The target is a FLYWCH-type domain-containing protein from Nosema granulosis: MNEEQKIIWVQSSKKKKNCIYNRYIYRLTRVKHNREIYRCHTKTCKGRIHIFDGKDVIPKHEHNHESLADSEITACKVREEIRSVSSTLPMTPTDIYIMCTEKLDQNEKATLGDSQNVARKET

The starting design is a minibinder of 65 residues: NEEKEFKKADKLYFFLKKILKQTKSKKIKEIIELILEFFENYFKKYKHDKTFKKIYKKEKKKFKN

Structure prediction before any mutation:
């Protein structure tokens, strides 16, 4: 089953707005009345997308470098999820551990060894 | 209990640091580094507490090697 392409919003500091789309990181460069213009975060790359109504993406220029590795994208998604949940609820270290590890498969979780037992034993 | 949560986080922190040194999986490394980052921020809350500092130093000694 194919997953839809999604915009992963990354809140940066001081009014900067970044996103990840199709495995590339972009920074906001211009705002128009009904669209935002994003350029590749990599300074030497002319990659560019336009985003309409915060959801409809139109690529305007291709990239000159490799996209993010799957592991990097997964880490970004988890970080944003933690940021989102923590803005409304206090999170314990156990909650952080669980959120970071819940999408790992069984073999990957086995690599974590006894740390899983410590995280789950006393909830 | 605040001390109980700290001890759990402290134990997890050092276990994960050990796994980070041993794993060759880039995916596992990225996830562990993210968890450690959040835990380090959590520990800053207690950086001036003598009891929690003692707990941290004891656990660090266990996983030094």
């Amino acid at each position: 089953m194919n997953e839809e392409q999604k915009i992963i919003w990354v809140q940066s500091s001081k009014k900067k707005k970044n996103c990840i789309y199709n495995r590339y990181i972009y920074r906001l460069t211009r705002v128009k009345h009904n669209r935002e213009i994003y350029r590749c975060h990599t300074k030497t790359c002319k990659g560019r997308i336009h985003i309409f109504d915060g959801k409809d993406v139109i690529p305007k220029h291709e990239h000159n470098h490799e996209s993010l590795a799957d592991s990097e994208i997964t880490a970004c998604k988890v970080r944003e999820e933690i940021r989102s949940v923590s803005s409304t609820l206090p999170m314990t270290p156990t909650d952080i551990y669980i959120m970071c590890t819940e999408k790992l498969d069984q073999n990957e979780k086995a690599t974590l060894g006894d740390s899983q037992n410590v995280a789950r034993k006393e909830t | 209990n605040e001390e109980k949560e700290f001890k759990k986080a402290d134990k997890l922190y050092f276990f994960l640091k050990k796994i980070l040194k041993q794993t060759k999986s880039k995916k596992i490394k990225e996830i562990i580094e993210l968890i450690l980052e959040f835990f380090e921020n959590y520990f800053k809350k207690y950086k001036h507490d003598k009891t929690f500092k003692k707990i941290y130093k004891k656990e660090k000694k266990k996983f030094k090697n």

The site on the target is mostly helical. Its nonpolar surface includes V78, I82, P93, I96, Y97, C100, L112 and V118, alongside the charged residues E72, R79 and E108. The binder meets it with its first two helices. Below, residues numbered up to 65 are the binder's, and those from 71 upward are the target's. All structures and binding outcomes here are computed predictions, not measurements. Each variant is made from the best design so far, and its changes carry forward only if it does better.

The first variant changes L to W at position 12 and K to L at position 27. In helix 1, L12 touches target Y97, S115, V118 and A119. In helix 2, K27 touches S71 and L104 and forms a salt bridge with E108. If these changes are applied, binding is predicted to go down. W12 meets only T94 and Y97, and L27 loses the salt bridge. Either the bulky ring or the missing charge could be responsible.

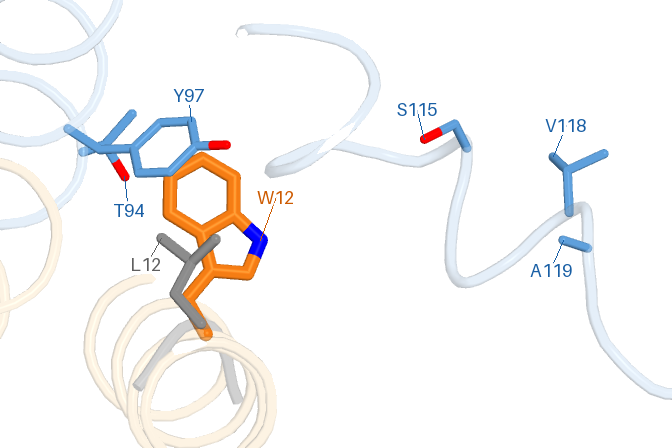
L to W at position 12, old side chain gray and new orange, with target T94, Y97, S115, V118 and A119 in blue. In every panel, a dashed line is a polar contact in that particular model; the description keeps to bonds found in a majority of the models.

Next come L to I at position 16, which rests on target Y97, and I to L at position 28, which touches L104, E108 and T111. Upon these changes, the complex is predicted to form about as readily. I16 keeps Y97, while L28 keeps L104 and T111. Exchanging isomers preserves size and hydrophobicity, which probably explains the tolerance.

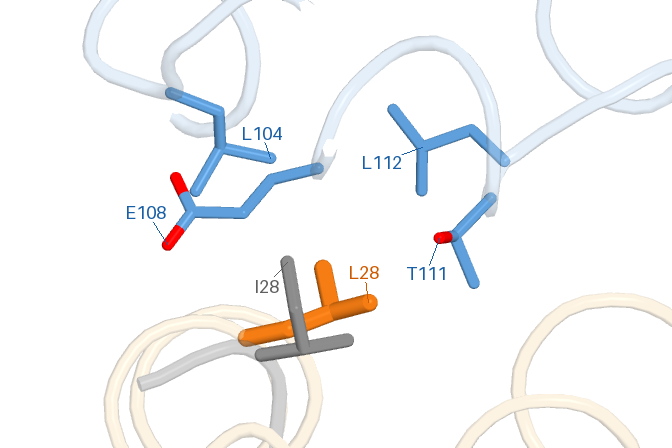
I to L at position 28, with target L104, E108, T111 and L112.

Changing K to V at position 27 and E to W at position 37 replaces the salt-bridge partners of target E108 and R79, respectively. With this pair, the modelled complex seems more loosely bound. V27 reaches only S71, and W37 lies against R79 without balancing its charge. One or both salt bridges probably contribute.

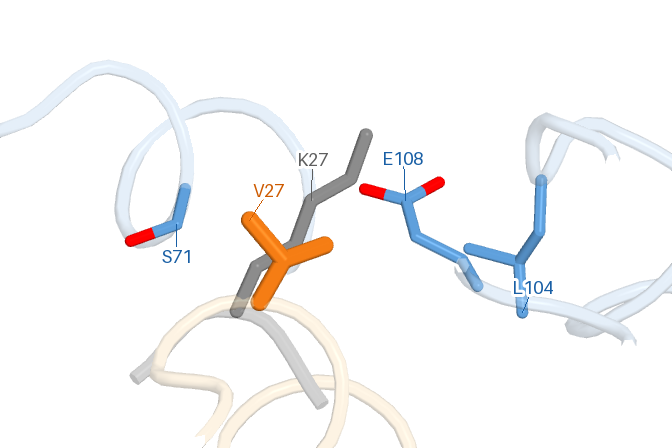
K to V at position 27, with target S71, L104 and E108.

Another variant changes L to D at position 12, beside target Y97 and V118, and L to W at position 34, which sits against V78, R79 and C100. Its predicted binding is judged far worse than that of the best design so far. No reliable arrangement of the complex emerges, so a buried charge and a crowded ring are only possible explanations.

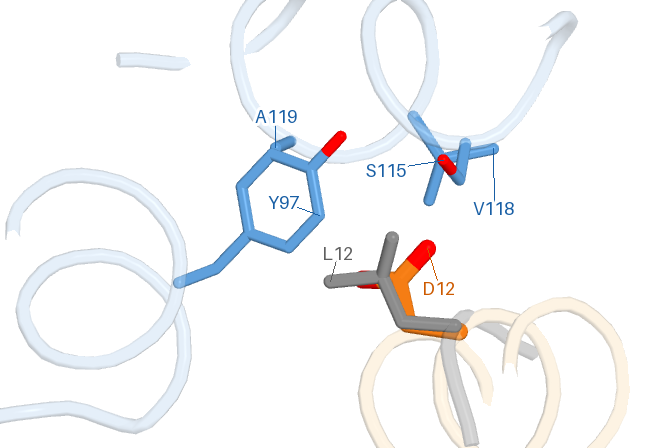
L to D at position 12, overlaid on the earlier pose, with target Y97, S115, V118 and A119.

A single change, L to D at position 34, replaces that same leucine beside target V78, R79 and C100. The predicted association deteriorates sharply, and the binder cannot be placed with confidence. In this design, the nearby arginine apparently does not make up for trading nonpolar packing for a carboxylate.

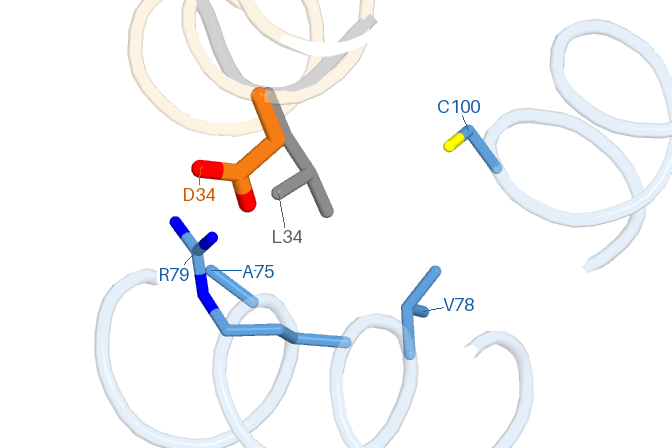
L to D at position 34, overlaid on the earlier pose, with target A75, V78, R79 and C100.

Farther along helix 2, F38 touches target I82 and I96, and F39 touches P93 and I96. If F goes to L at position 38 and F to I at position 39, predicted binding stays roughly flat. L38 meets S86 and I96, while I39 only grazes I96. Smaller hydrophobic side chains seem adequate here.

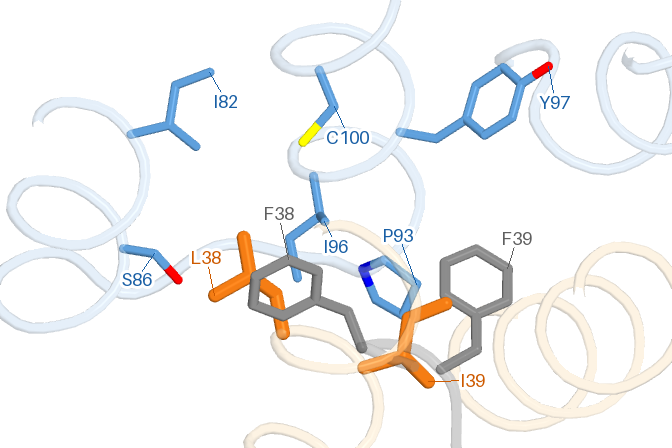
F to L at position 38 and F to I at position 39, with target I82, S86, P93 and I96.

The next changes are E to L at position 30 and N to Q at position 65. E30 touches target S71 and lies near the similarly charged E72, while N65, at the chain's end, has no lasting contact. Upon these changes, the complex is predicted to form more readily, and both carry forward. L30 rests against S71 and E72, and Q65 stays free. Replacing repulsion with packing is the likely benefit, though neither change is tested alone.

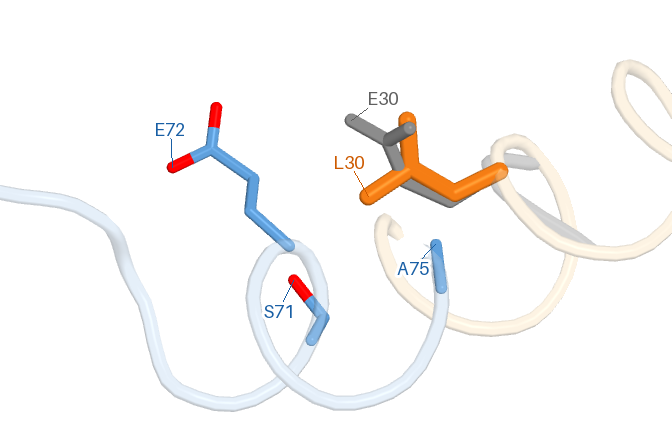
E to L at position 30, with target S71, E72 and A75.

On this new background come K to L at position 11, which grazes target V118, and I to Q at position 35, which presses against Y97 and C100. The modelled complex seems far more loosely bound, with no dependable pose to inspect. A polar amide may suit that hydrophobic patch poorly, but a cost at position 11 cannot be excluded.

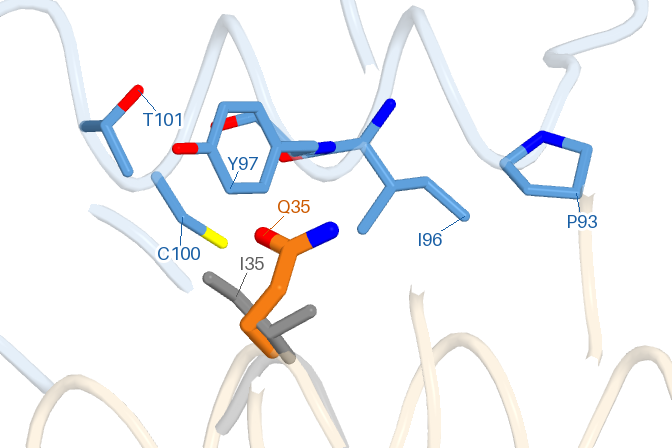
I to Q at position 35, overlaid on the earlier pose, with target I96, Y97, C100 and T101.

Changing Y to I at position 42 replaces a helix 2 residue that lies against target P93. Compared with the best design so far, predicted binding is judged far worse. I42 touches both P93 and I96, although binder I19 and I28 lose contact with L112 and L104, respectively. The local contacts do not explain so large a drop. Aromatic rings stack well on proline, which may be what isoleucine lacks.

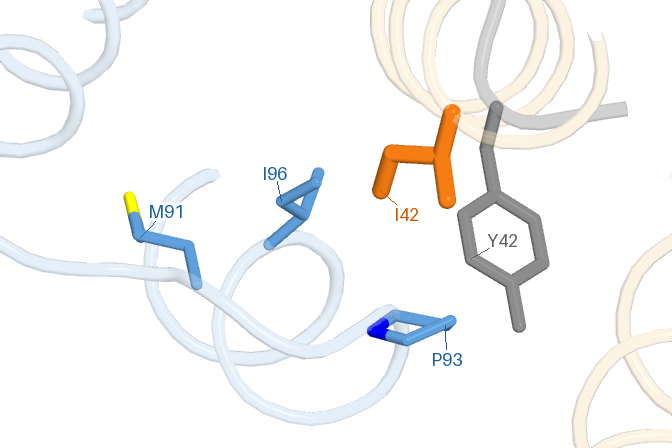
Y to I at position 42, with target M91, P93 and I96.

Two lightly engaged residues change next: E to A at position 5, which brushes target T92, P93 and T94, and T to Y at position 23, a loop residue skimming T111. The predicted association seems to hold. A5 has no stable contact, while Y23 settles against T111. Contacts come and go elsewhere, so gains and losses may cancel.

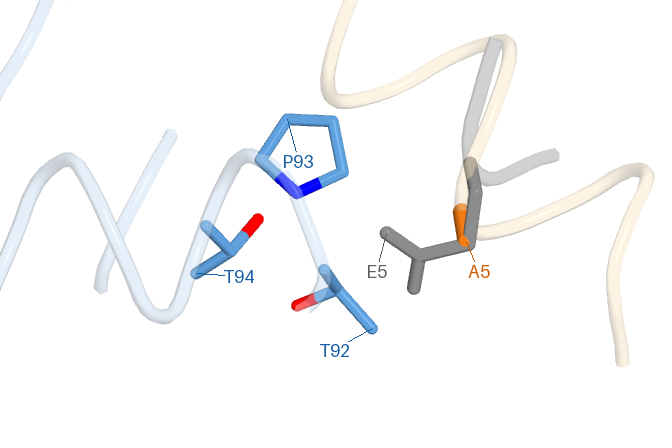
E to A at position 5, with target T92, P93 and T94.

In helix 1, F15 now rests on target S115. If F is changed to I at position 15, predicted binding goes up, and the change is kept. I15 touches D114 as well as S115, and binder K8 gains hydrogen bonds to T94 and the backbone of A119. The smaller side chain may let the helix seat better, even though binder K11 comes near the similarly charged K121.

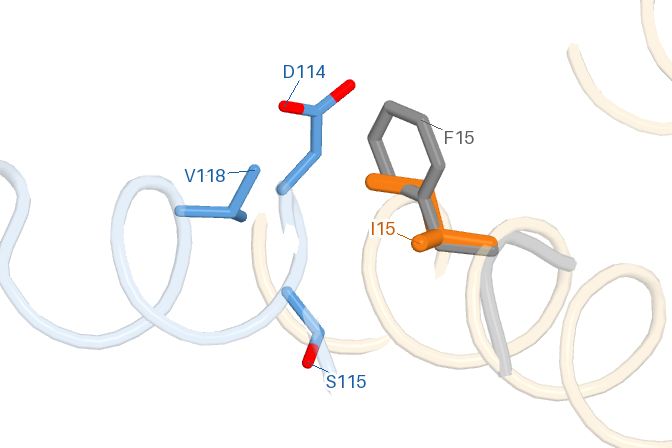
F to I at position 15, with target D114, S115 and V118.

The following variant changes I to N at position 15, against target D114 and S115, and Y to D at position 42, against P93. The complex is then predicted to form less readily. Both new residues make only glancing contact, and binder K8 loses its hydrogen bonds. Short polar side chains probably pack poorly at one or both positions.

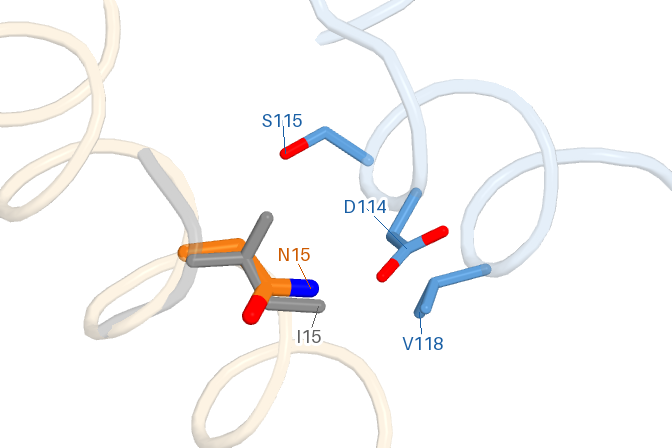
I to N at position 15, with target D114, S115 and V118.

Now L to D at position 34 returns, paired with I to M at position 35. L34 touches target V78, R79 and C100, and I35 touches Y97 and C100. The modelled complex seems about as tightly bound. D34 keeps only R79, but M35 adds T101 to the old contacts and binder I31 picks up V78. That extra packing may offset an aspartate that was very costly before, though the changes adopted since then could also contribute.

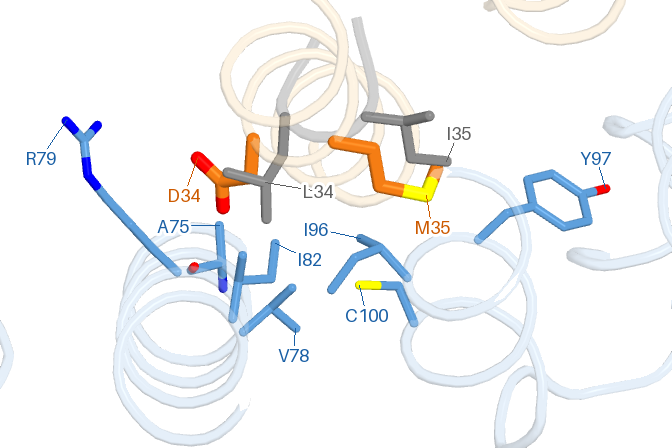
L to D at position 34 and I to M at position 35, with target V78, R79, Y97 and C100.

Another helix 2 variant changes L to I at position 30, beside target S71 and E72, and L to Q at position 34, beside V78, R79 and C100. Its predicted binding is judged far worse. The binder shifts, and neither new residue keeps a steady hold on the target. One or both leucines probably help position this helix.

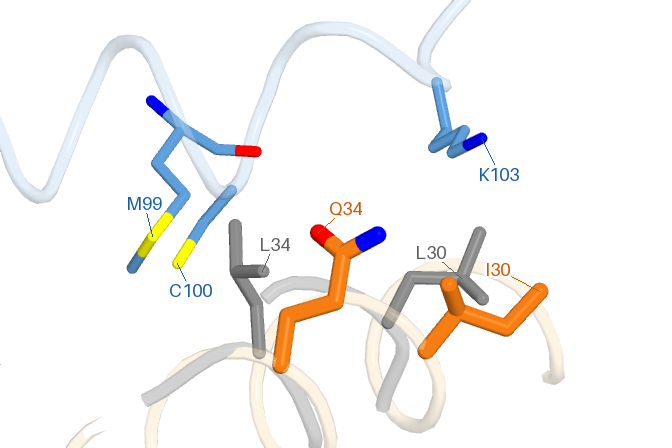
L to Q at position 34 and L to I at position 30, with the old binder overlaid on the new pose near target M99, C100 and K103.

Next are A to S at position 9, which touches target P93, and I to L at position 28, which now touches L104 and E108. The predicted association seems to improve, and both changes carry forward. S9 stays on P93 and L28 meets T111. Binder L30 and L34 gain A75, and F38 gains M91, suggesting a subtle reseating. Since L28 brought no gain in its earlier pairing, the benefit may depend on S9 or on the newer background.

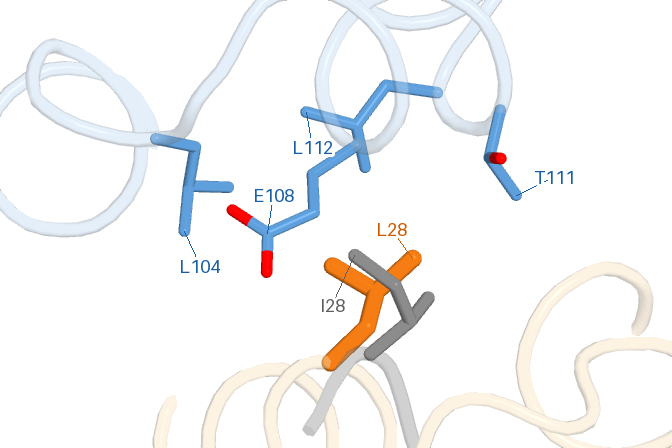
I to L at position 28, with target L104, E108, T111 and L112.

Binder E5 now touches target T92 and hydrogen-bonds to T94, while E37 still pairs with R79. If E goes to D at position 5 and E to I at position 37, predicted binding falls steeply. No trustworthy pose remains. Aspartate may be too short for the hydrogen bond and isoleucine cannot form a salt bridge, but their effects cannot be separated.

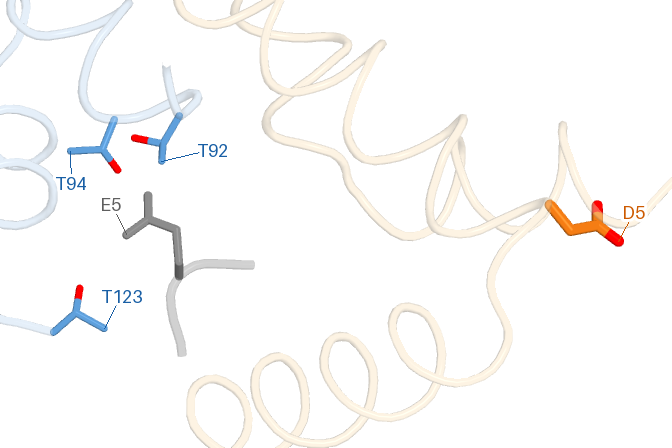
E to D at position 5, overlaid on the earlier pose, with target T92, T94 and T123.

Changing L to I at position 36 in helix 2 and F to L at position 52 in helix 3 involves residues with no regular target contact. Upon these changes, the complex is expected to form about as readily. Neither replacement engages the target, which fits the outcome.

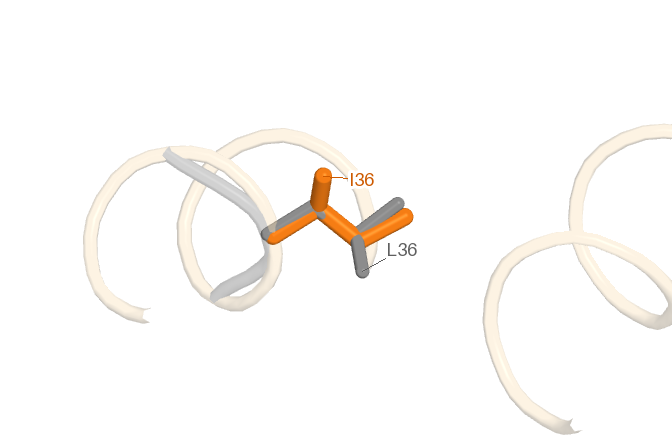
L to I at position 36, with no target residue near enough to show.

Near the binder's N terminus come N to S at position 1, which has no stable contact, and K to E at position 4, which touches target T123. The modelled complex seems about as tightly bound. Neither new residue holds on to the target, so the T123 contact appears dispensable.

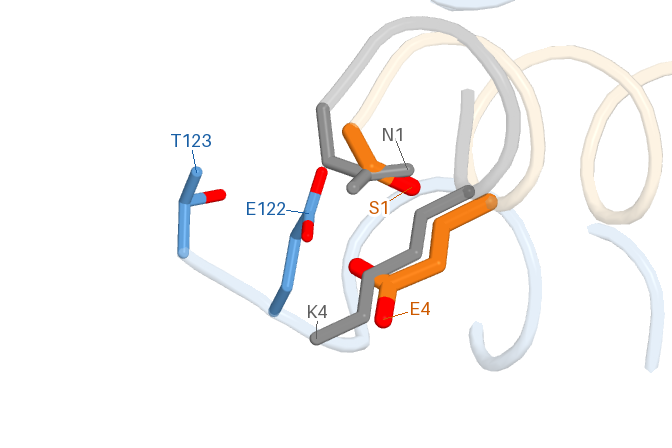
K to E at position 4 and N to S at position 1, with target E122 and T123.

Changing F to K at position 38 replaces a ring that now lies among target M91, P93 and I96. Against the best design so far, predicted binding is judged far worse. K38 keeps I96 and hydrogen-bonds to S86, but leaves M91 and P93. Since leucine was tolerated here earlier, the likely problem is a charge in nonpolar surroundings.

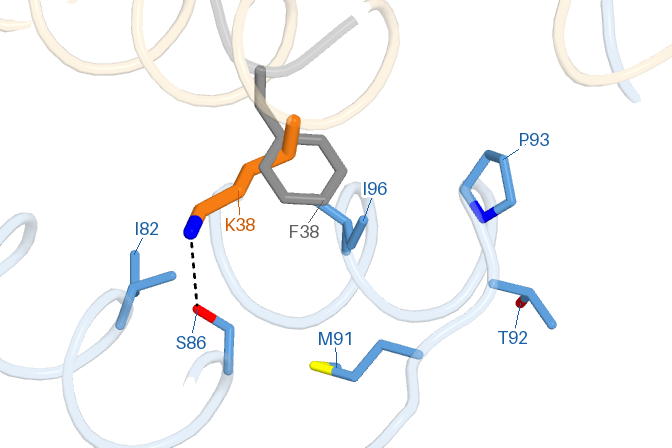
F to K at position 38, with target S86, M91, P93 and I96.

The best design overall carries A to S at position 9, F to I at position 15, I to L at position 28, E to L at position 30 and N to Q at position 65. It is predicted to bind far better than the starting design, with a confidently modelled interface.

Its sequence is: NEEKEFKKSDKLYFILKKILKQTKSKKLKLIIELILEFFENYFKKYKHDKTFKKIYKKEKKKFKQ

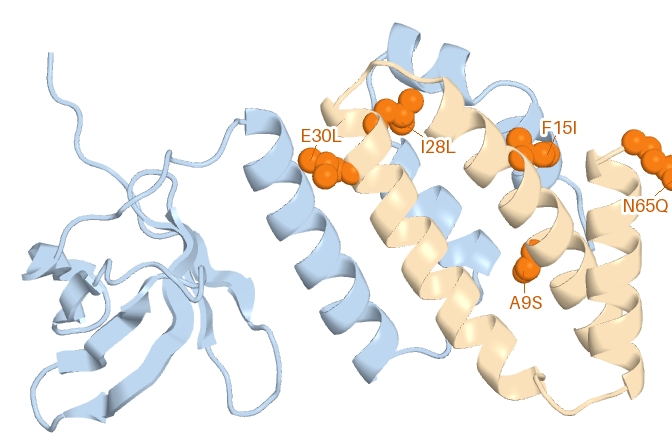
The final complex, with the target pale blue, the binder pale orange and the changed side chains as orange spheres.

For this target, the predictions favor two helices with a largely hydrophobic face. In helix 1, L12, I15, L16 and I19 cover target Y97 and the stretch from L112 to A119, with isoleucine preferred over phenylalanine at position 15 and a small residue at position 9 beside P93. In helix 2, they favor leucine at position 30 near E72, nonpolar side chains at positions 28, 34, 35 and 38, and tyrosine at position 42 against P93. Polar contacts complete the interface: binder E5 and K8 supply hydrogen bonds, while K27 and E37 pair with target E108 and R79, though none of these is tested alone.

The predictions argue against lysine at position 38 and isoleucine at position 42. Paired changes also suggest avoiding a negative charge beside target E72, the loss of the salt bridges, a bulky or charged residue at position 12, and polar amides at positions 15 and 35. Leucine is the safest choice at position 34, where aspartate is tolerated only in a later design that also has methionine at position 35.